# Antibody mutants against a Fibrobacter y4mF family transcriptional regulator

A methionine on a helix lay at the heart of this site, touched by both the antibody's heavy chain (HC) and its light chain (LC). Around it, the target, a y4mF family transcriptional regulator from Fibrobacter, presented both acidic and basic side chains.

Target sequence: MEEIGKQIAERRKKKGLSQQDLAEMSGISPRTINSVEQGKANPSINVLNKMVRPLGFVVTLSERVRHE

Starting Fv: VH: EVQLVESGGGLVKPGGSLRLSCAASGFTFSEHVMHWVRQTPEKRLEWVATINVDGSEKYFPDSVKGRFTISRDNAKNSLYLQMNSLRAEDTAVYYCARQIGSLISPALRPITVWGQGTTVTVSS VL: DIVMTQTPLSLSVTPGQPASISCKSSQRLPEYEGLISLNWYLQKPGQSPQLLIYYVDFRFSGVPDRFSGSGSGTDFTLKISRVEAEDVGVYYCMQGAQLPITFGGGTKVEIK

The two are predicted to dock like this:
């Protein structure tokens, strides 16, 4: 969660959006956005998807990397 | 409370000039891209101008380019539209419009706040 | 310039019934970073426009969930699952995917 929160904050700032702007776009409270970005929250997948969609992200699964 | 209040509309003859003002309150004006959008008597919406947060980028459709200019004074929380060489087809209600966010991007962010509008009538 | 064509021009709807509004662009709207700037606004009688849907299908904060958007390419749709009296007004689509910014001609929704 800490690394995902950092990626969200970096993308949001790069997009010129305040946490309040993202709250208005996503319908997620500014408090929850701040907690997720700081790695202090464990949001549901639905909440995470709502938060990151305005940023052009989607939550997906990746296959593990093989060492061969 | 977020508000945008336009002023400066009125009756003007073709070829004349008019300066519109928009007073912003209830938000950090300097962090938002701003637009002017007009609504014709036929109720069509037409984009008129865009300005970025520091005023270094300004965009206009061909219908007004060279006749209109947009400016902002972030210290006064104010947006302006200078309209020159006015034509009858410029008759409309002019809205001050706030975009969410501070960047103009290829996928423009939505306009989230509109003022109440100020009426410009260009007639002989 | 990208021309946005809305249909129908007007709707008369019985309260509680669904409504659907089409917005077609004259060319494919460019995508940027997974997003298409296609937005829907409602202008209620005597009021300024207000945002309902942005980026095709994202509901703006405070907008009732009976409003939904969909579409891709050139074809976009706004749906109201159950029309209420407060939904009366003119609906506009707007594209911000390519300058100049352009709006649809509007769809007037009335209660029958």
């Amino acid at each position: 969660m800490e690394e995902i929160g950092k990626q969200i904050a970096e993308r949001r700032k790069k997009k010129g959006l305040s946490q309040q702007d993202l709250a208005e776009m996503s319908g997620i409270s500014p408090r929850t956005i701040n907690s997720v970005e700081q790695g202090k929250a464990n949001p549901s997948i639905n909440v995470l998807n709502k938060m990151v969609r305005p940023l052009g992200f989607v939550v997906t699964l990746s296959e593990r990397v093989r060492h061969e | 409370e977020v508000q945008l209040v336009e002023s400066g509309g009125g009756l003007v003859k073709p070829g004349g000039s008019l300066r519109l003002s928009c007073a912003a309150s209830g938000f950090t004006f300097s962090e938002h891209v701003m637009h002017w959008v007009r609504q014709t008597p036929e109720k069509r919406l037409e984009w008129v101008a865009t300005i970025n947060v520091d005023g270094s980028e300004k965009y206009f459709p061909d219908s007004v380019k060279g006749r209109f200019t947009i400016s902002r004074d972030n210290a006064k929380n104010s947006l302006y539209l200078q309209m020159n060489s006015l034509r009858a087809e410029d008759t409309a209600v002019y809205y001050c419009a706030r975009q969410i966010g501070s960047l103009i991007s290829p996928a423009l962010r939505p306009i989230t706040v509109w003022g109440q509008g100020t009426t410009v009538t260009v007639s002989s | 310039d990208i021309v946005m064509t809305q249909t129908p021009l007007s709707l008369s709807v019985t309260p509680g019934q669904p409504a659907s509004i089409s917005c077609k662009s004259s060319q494919r709207l460019p995508e940027y970073e997974g997003l298409i700037s296609l937005n829907w606004y409602l202008q209620k009688p005597g009021q300024s426009p207000q945002l309902l849907i942005y980026y095709v299908d994202f509901r703006f904060s405070g907008v009732p969930d009976r409003f939904s958007g969909s579409g891709s390419g050139t074809d976009f749709t706004l749906k109201i699952s159950r029309v209420e009296a407060e939904d009366v007004g003119v609906y506009y689509c707007m594209q911000g995917a390519q300058l100049p910014i352009t709006f649809g001609g509007g769809t007037k929704v009335e209660i029958k």

All structures and binding outcomes here came from computational prediction, and none was measured in an experiment. Numbering is sequential along each chain. Antibody residues are marked HC or LC, and unmarked ones belong to the target.

## HC glycine 101 to tyrosine

Mutating HC glycine 101 to tyrosine was predicted to diminish binding severely. The glycine, in CDR-H3, had only brushed Gly16, Leu17 and Asp21, and the mutant could not be placed reliably on the target. There may have been too little room for a ring.

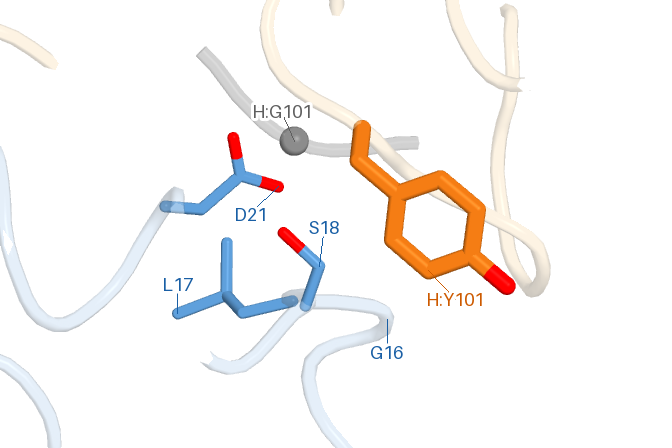
HC glycine 101 (gray) to tyrosine (orange), with target Gly16, Leu17, Ser18 and Asp21 in blue. Throughout, dashed lines are the polar contacts of just the one model drawn; the description keeps to bonds found in a majority of the models.

## LC phenylalanine 58 to tyrosine

Changing LC phenylalanine 58 to tyrosine left predicted binding level with the running best, still the starting design. Either ring at this CDR-L2 position rested against Arg53 and Pro54, so the hydroxyl apparently added little.

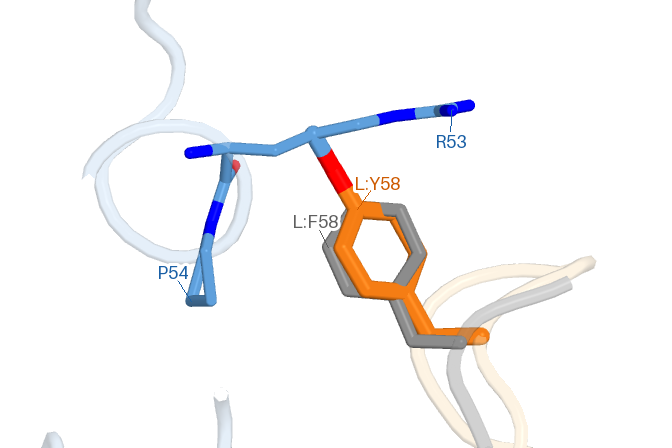
LC phenylalanine 58 to tyrosine, beside target Arg53 and Pro54.

## LC aspartate 57 to proline

The mutation of LC aspartate 57 to proline was neutral by the score and was not kept. CDR-L2 lost its salt bridge to Arg53, and proline found no lasting partner. Nearby shifts may have compensated: Pro54 exchanged LC Phe58 for LC Tyr54, and LC Tyr55 met Met25.

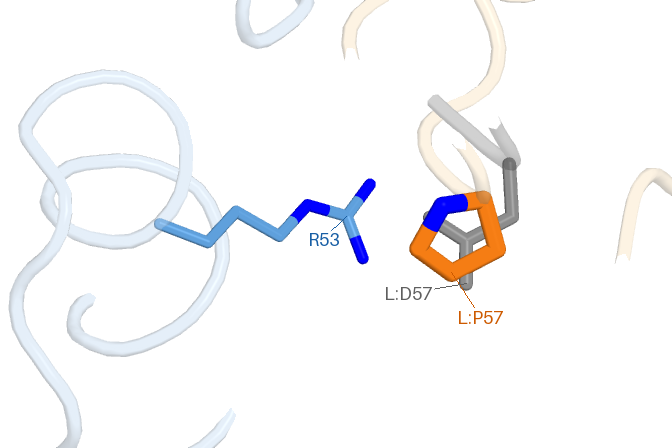
LC aspartate 57 to proline, with target Arg53.

## HC glycine 101 to methionine

With HC glycine 101 changed to methionine, the design was a far poorer predicted binder. Glycine's light contacts gave way to a complex with no dependable arrangement. As with tyrosine, crowding was a plausible cause, despite methionine's flexibility.

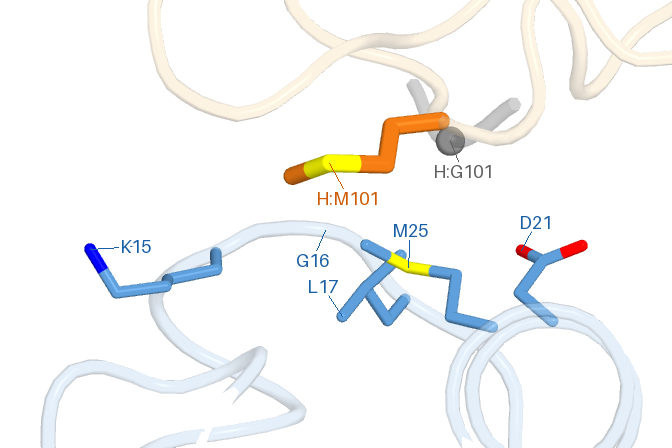
HC glycine 101 to methionine, near target Lys15, Gly16, Leu17, Asp21 and Met25.

## LC glutamate 33 to glycine

Mutating LC glutamate 33 to glycine made no clear difference in silico, and glutamate stayed. Salt bridges from CDR-L1 to Arg11 and Lys15 became glancing contacts. Such ion pairs may barely repay the cost of shedding water.

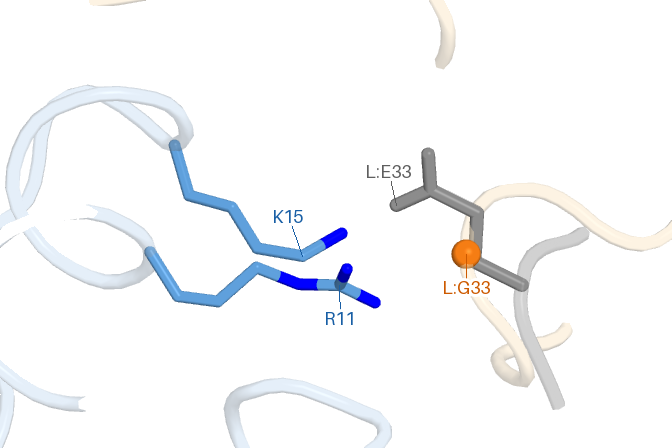
LC glutamate 33 to glycine, with target Arg11 and Lys15.

## HC isoleucine 100 to tyrosine

The mutant taking HC isoleucine 100 to tyrosine was inferior to the running best by the score. Isoleucine, in CDR-H3, had lain against Asp21 and Met25, whereas tyrosine lay against Glu24 and Met25. The larger ring perhaps fitted this helix less well.

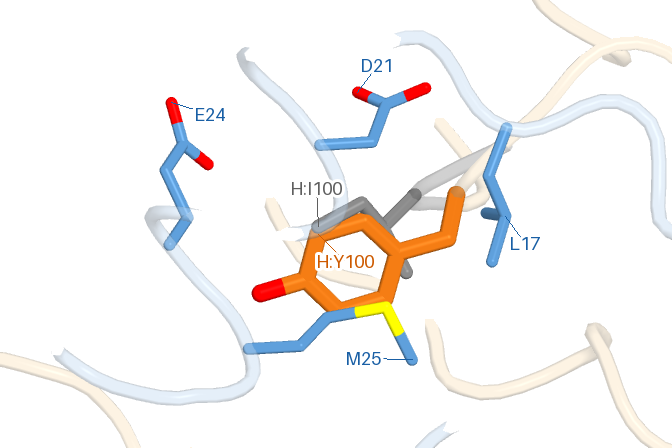
HC isoleucine 100 to tyrosine, near target Leu17, Asp21, Glu24 and Met25.

## HC arginine 109 to isoleucine

Changing HC arginine 109 to isoleucine was predicted to boost binding, and this mutant became the running best. The CDR-H3 arginine had leaned on Lys15 and Leu17 and hydrogen-bonded to the Lys15 backbone, but it also held a positive charge near that lysine. Isoleucine only grazed Lys15, Leu17 and Met25, while HC Ile100 reached Glu24 and LC Glu33 gained a salt bridge to Lys14. Relief of charge repulsion probably outweighed the lost contacts.

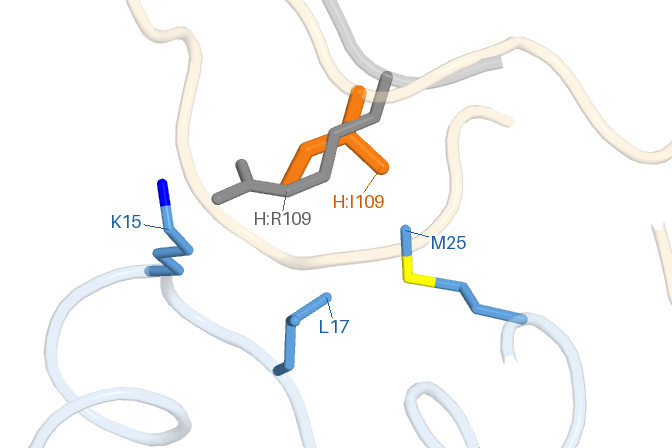
HC arginine 109 to isoleucine, beside target Lys15, Leu17 and Met25.

## HC leucine 103 to glutamine

Mutating HC leucine 103 to glutamine roughly matched the new running best in silico and was not carried forward. Glutamine preserved this CDR-H3 position's packing with Lys15 and Gly16 and added a hydrogen bond to the Lys14 backbone, which may simply have replaced one to water.

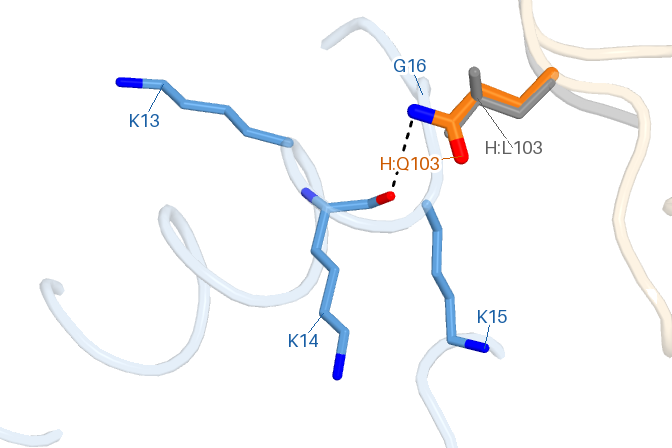
HC leucine 103 to glutamine, with target Lys13, Lys14, Lys15 and Gly16.

## HC arginine 98 to tyrosine

Predicted binding held steady on changing HC arginine 98 to tyrosine, so arginine remained. Its salt bridge from CDR-H3 to Glu24 became a hydrogen bond, and LC Glu33 lost its pairing with Lys15. A neutral donor seemed an adequate partner for Glu24.

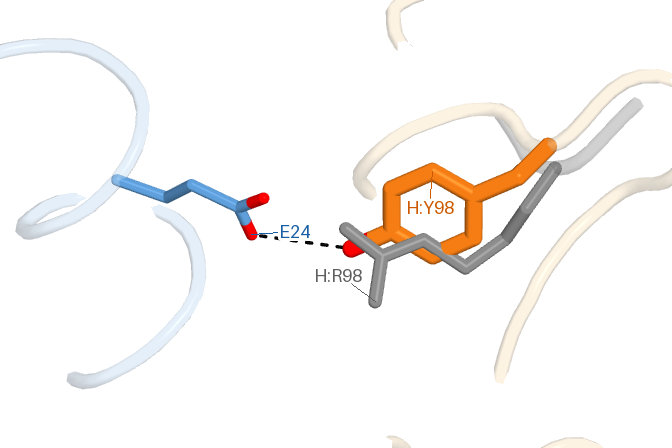
HC arginine 98 to tyrosine, with target Glu24.

## HC serine 102 to tyrosine

Taking HC serine 102 to tyrosine gave a comparable predicted binder, which was set aside. Serine's side-chain hydrogen bond to Gly16 gave way to packing against Gly16 and Leu17. The main-chain hydrogen bond between CDR-H3 and Gly16 survived, possibly explaining the tolerance.

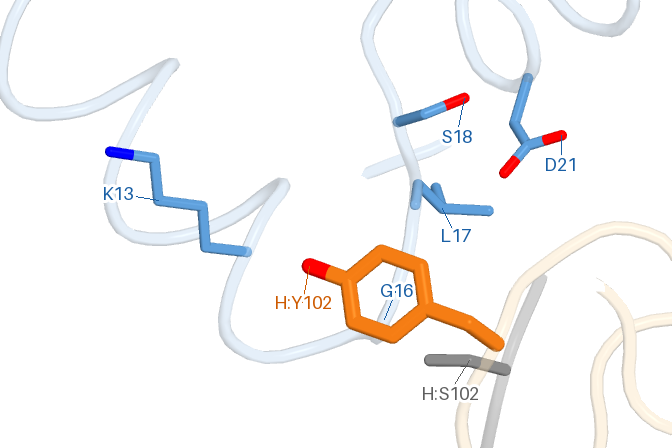
HC serine 102 to tyrosine, near target Lys13, Gly16, Leu17, Ser18 and Asp21.

## HC glycine 101 to asparagine

The mutation of HC glycine 101 to asparagine was about even by the score, and glycine was retained. Where glycine had made faint contact, asparagine hydrogen-bonded to the Lys15 backbone and rested on Leu17. A smaller, polar side chain may have fitted where tyrosine and methionine did not, although those were tested alongside HC Arg109 and this one alongside HC Ile109.

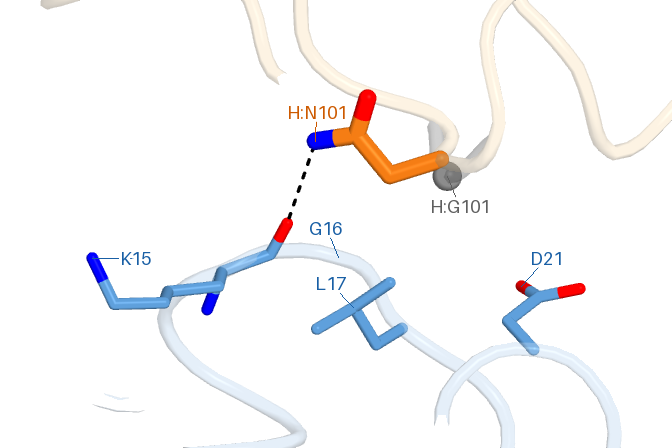
HC glycine 101 to asparagine, beside target Lys15, Gly16, Leu17 and Asp21.

## LC tyrosine 54 to phenylalanine

Changing LC tyrosine 54 to phenylalanine neither boosted nor diminished predicted binding appreciably, and the running best stood. This framework position lost its hydrogen bond to the Met25 backbone and its contact with Pro54. The ring stayed against Met25, suggesting that the hydroxyl was dispensable.

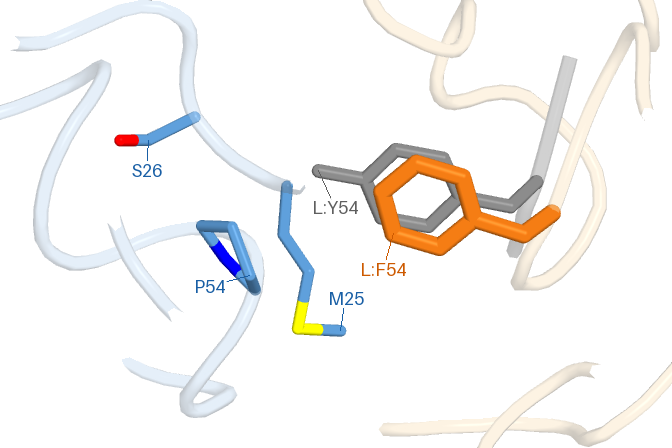
LC tyrosine 54 to phenylalanine, with target Met25, Ser26 and Pro54.

## LC aspartate 57 to tryptophan

The mutant taking LC aspartate 57 to tryptophan performed much like the running best in silico and was not kept. The Arg53 salt bridge disappeared, tryptophan made no consistent contact, and LC Phe58 left Pro54. As with proline, the result implied that the bridge contributed little.

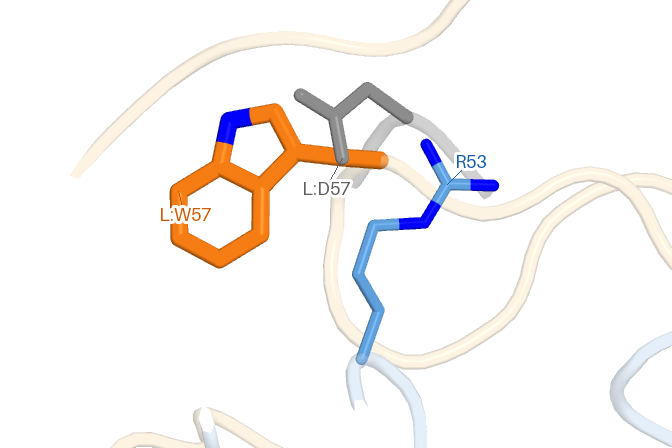
LC aspartate 57 to tryptophan, with target Arg53.

## LC tyrosine 55 to histidine

Mutating LC tyrosine 55 to histidine had little effect on predicted binding, so tyrosine stayed. It had packed against Met25 from CDR-L2, whereas histidine merely skimmed Met25 and Pro54. That packing was probably peripheral.

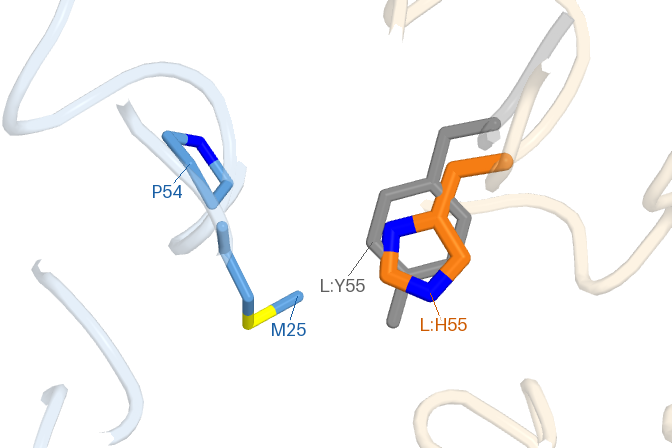
LC tyrosine 55 to histidine, near target Met25 and Pro54.

## LC phenylalanine 58 to glutamine

With LC phenylalanine 58 changed to glutamine, the mutant outperformed the running best in silico and replaced it. The ring had lain on Arg53 and Pro54. Glutamine gave up Pro54 but stayed against Arg53 and hydrogen-bonded to its backbone, while LC Leu35 gained contact with Lys15. The flexible amide may have satisfied a backbone group that neither phenylalanine nor tyrosine had bonded.

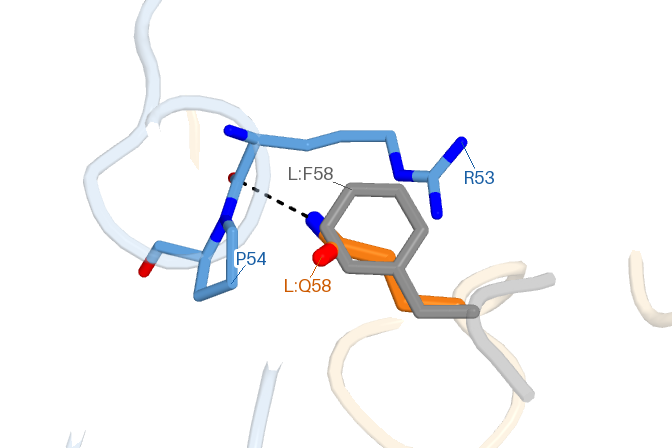
LC phenylalanine 58 to glutamine, beside target Arg53 and Pro54.

## HC isoleucine 100 to proline

Changing HC isoleucine 100 to proline produced a better predicted binder, which became the running best. Proline kept the packing against Asp21 and Met25 and let go of Glu24. The HC Gly101 backbone now hydrogen-bonded to Asp21 and HC Ile109 settled on Met25, although LC Leu35 left Lys15 and LC Tyr55 left Met25. Unlike the bulky tyrosine, compact proline may have held the loop in a shape that suited the helix.

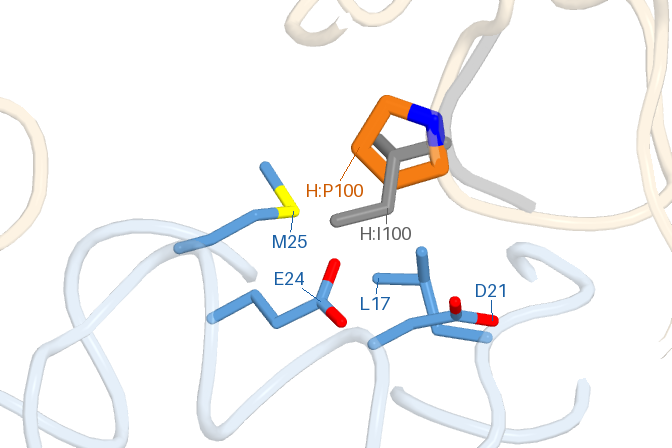
HC isoleucine 100 to proline, with target Leu17, Asp21, Glu24 and Met25.

## HC Pro100, HC Ile109 and LC Gln58 together

The best design overall carried HC arginine 109 to isoleucine, LC phenylalanine 58 to glutamine and HC isoleucine 100 to proline. It was far superior to the start by the score, and its interface was predicted with confidence.

Final Fv: VH: EVQLVESGGGLVKPGGSLRLSCAASGFTFSEHVMHWVRQTPEKRLEWVATINVDGSEKYFPDSVKGRFTISRDNAKNSLYLQMNSLRAEDTAVYYCARQPGSLISPALIPITVWGQGTTVTVSS VL: DIVMTQTPLSLSVTPGQPASISCKSSQRLPEYEGLISLNWYLQKPGQSPQLLIYYVDQRFSGVPDRFSGSGSGTDFTLKISRVEAEDVGVYYCMQGAQLPITFGGGTKVEIK

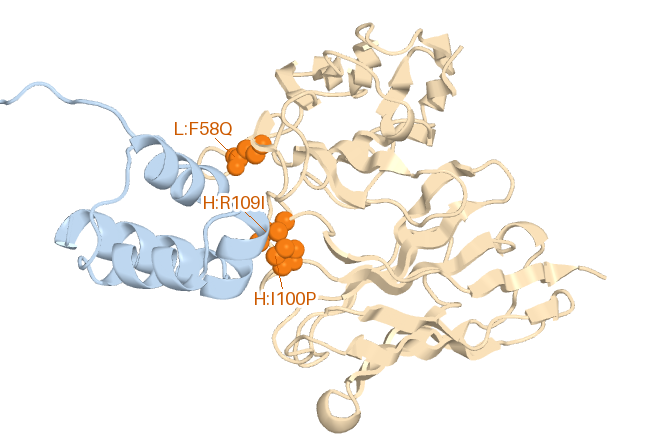
The whole final complex, with the target pale blue, the antibody pale orange and the side chains that differ from the start as orange spheres.

## What the predictions favored

CDR-H3 carried much of the modelled interface, running along the target from Lys15 to Met25. The predictions favored proline at HC 100 against Asp21 and Met25, main-chain hydrogen bonds from HC Gly101 to Asp21 and from HC 102 to Gly16, and an uncharged, aliphatic side chain at HC 109 against Leu17 and Met25. At LC 58 they favored an amide able to reach the Arg53 backbone. Rings at LC 54 and LC 60 also covered Met25, though neither ring was ever removed to test its worth.

The side chains at HC 98, 102 and 103 and at LC 33, 55 and 57 each tolerated the replacements tried, even when a salt bridge was lost. The choices to avoid, by these predictions, were large side chains at HC 101, a bulky aromatic at HC 100, and a positive charge at HC 109 beside the target's Lys15.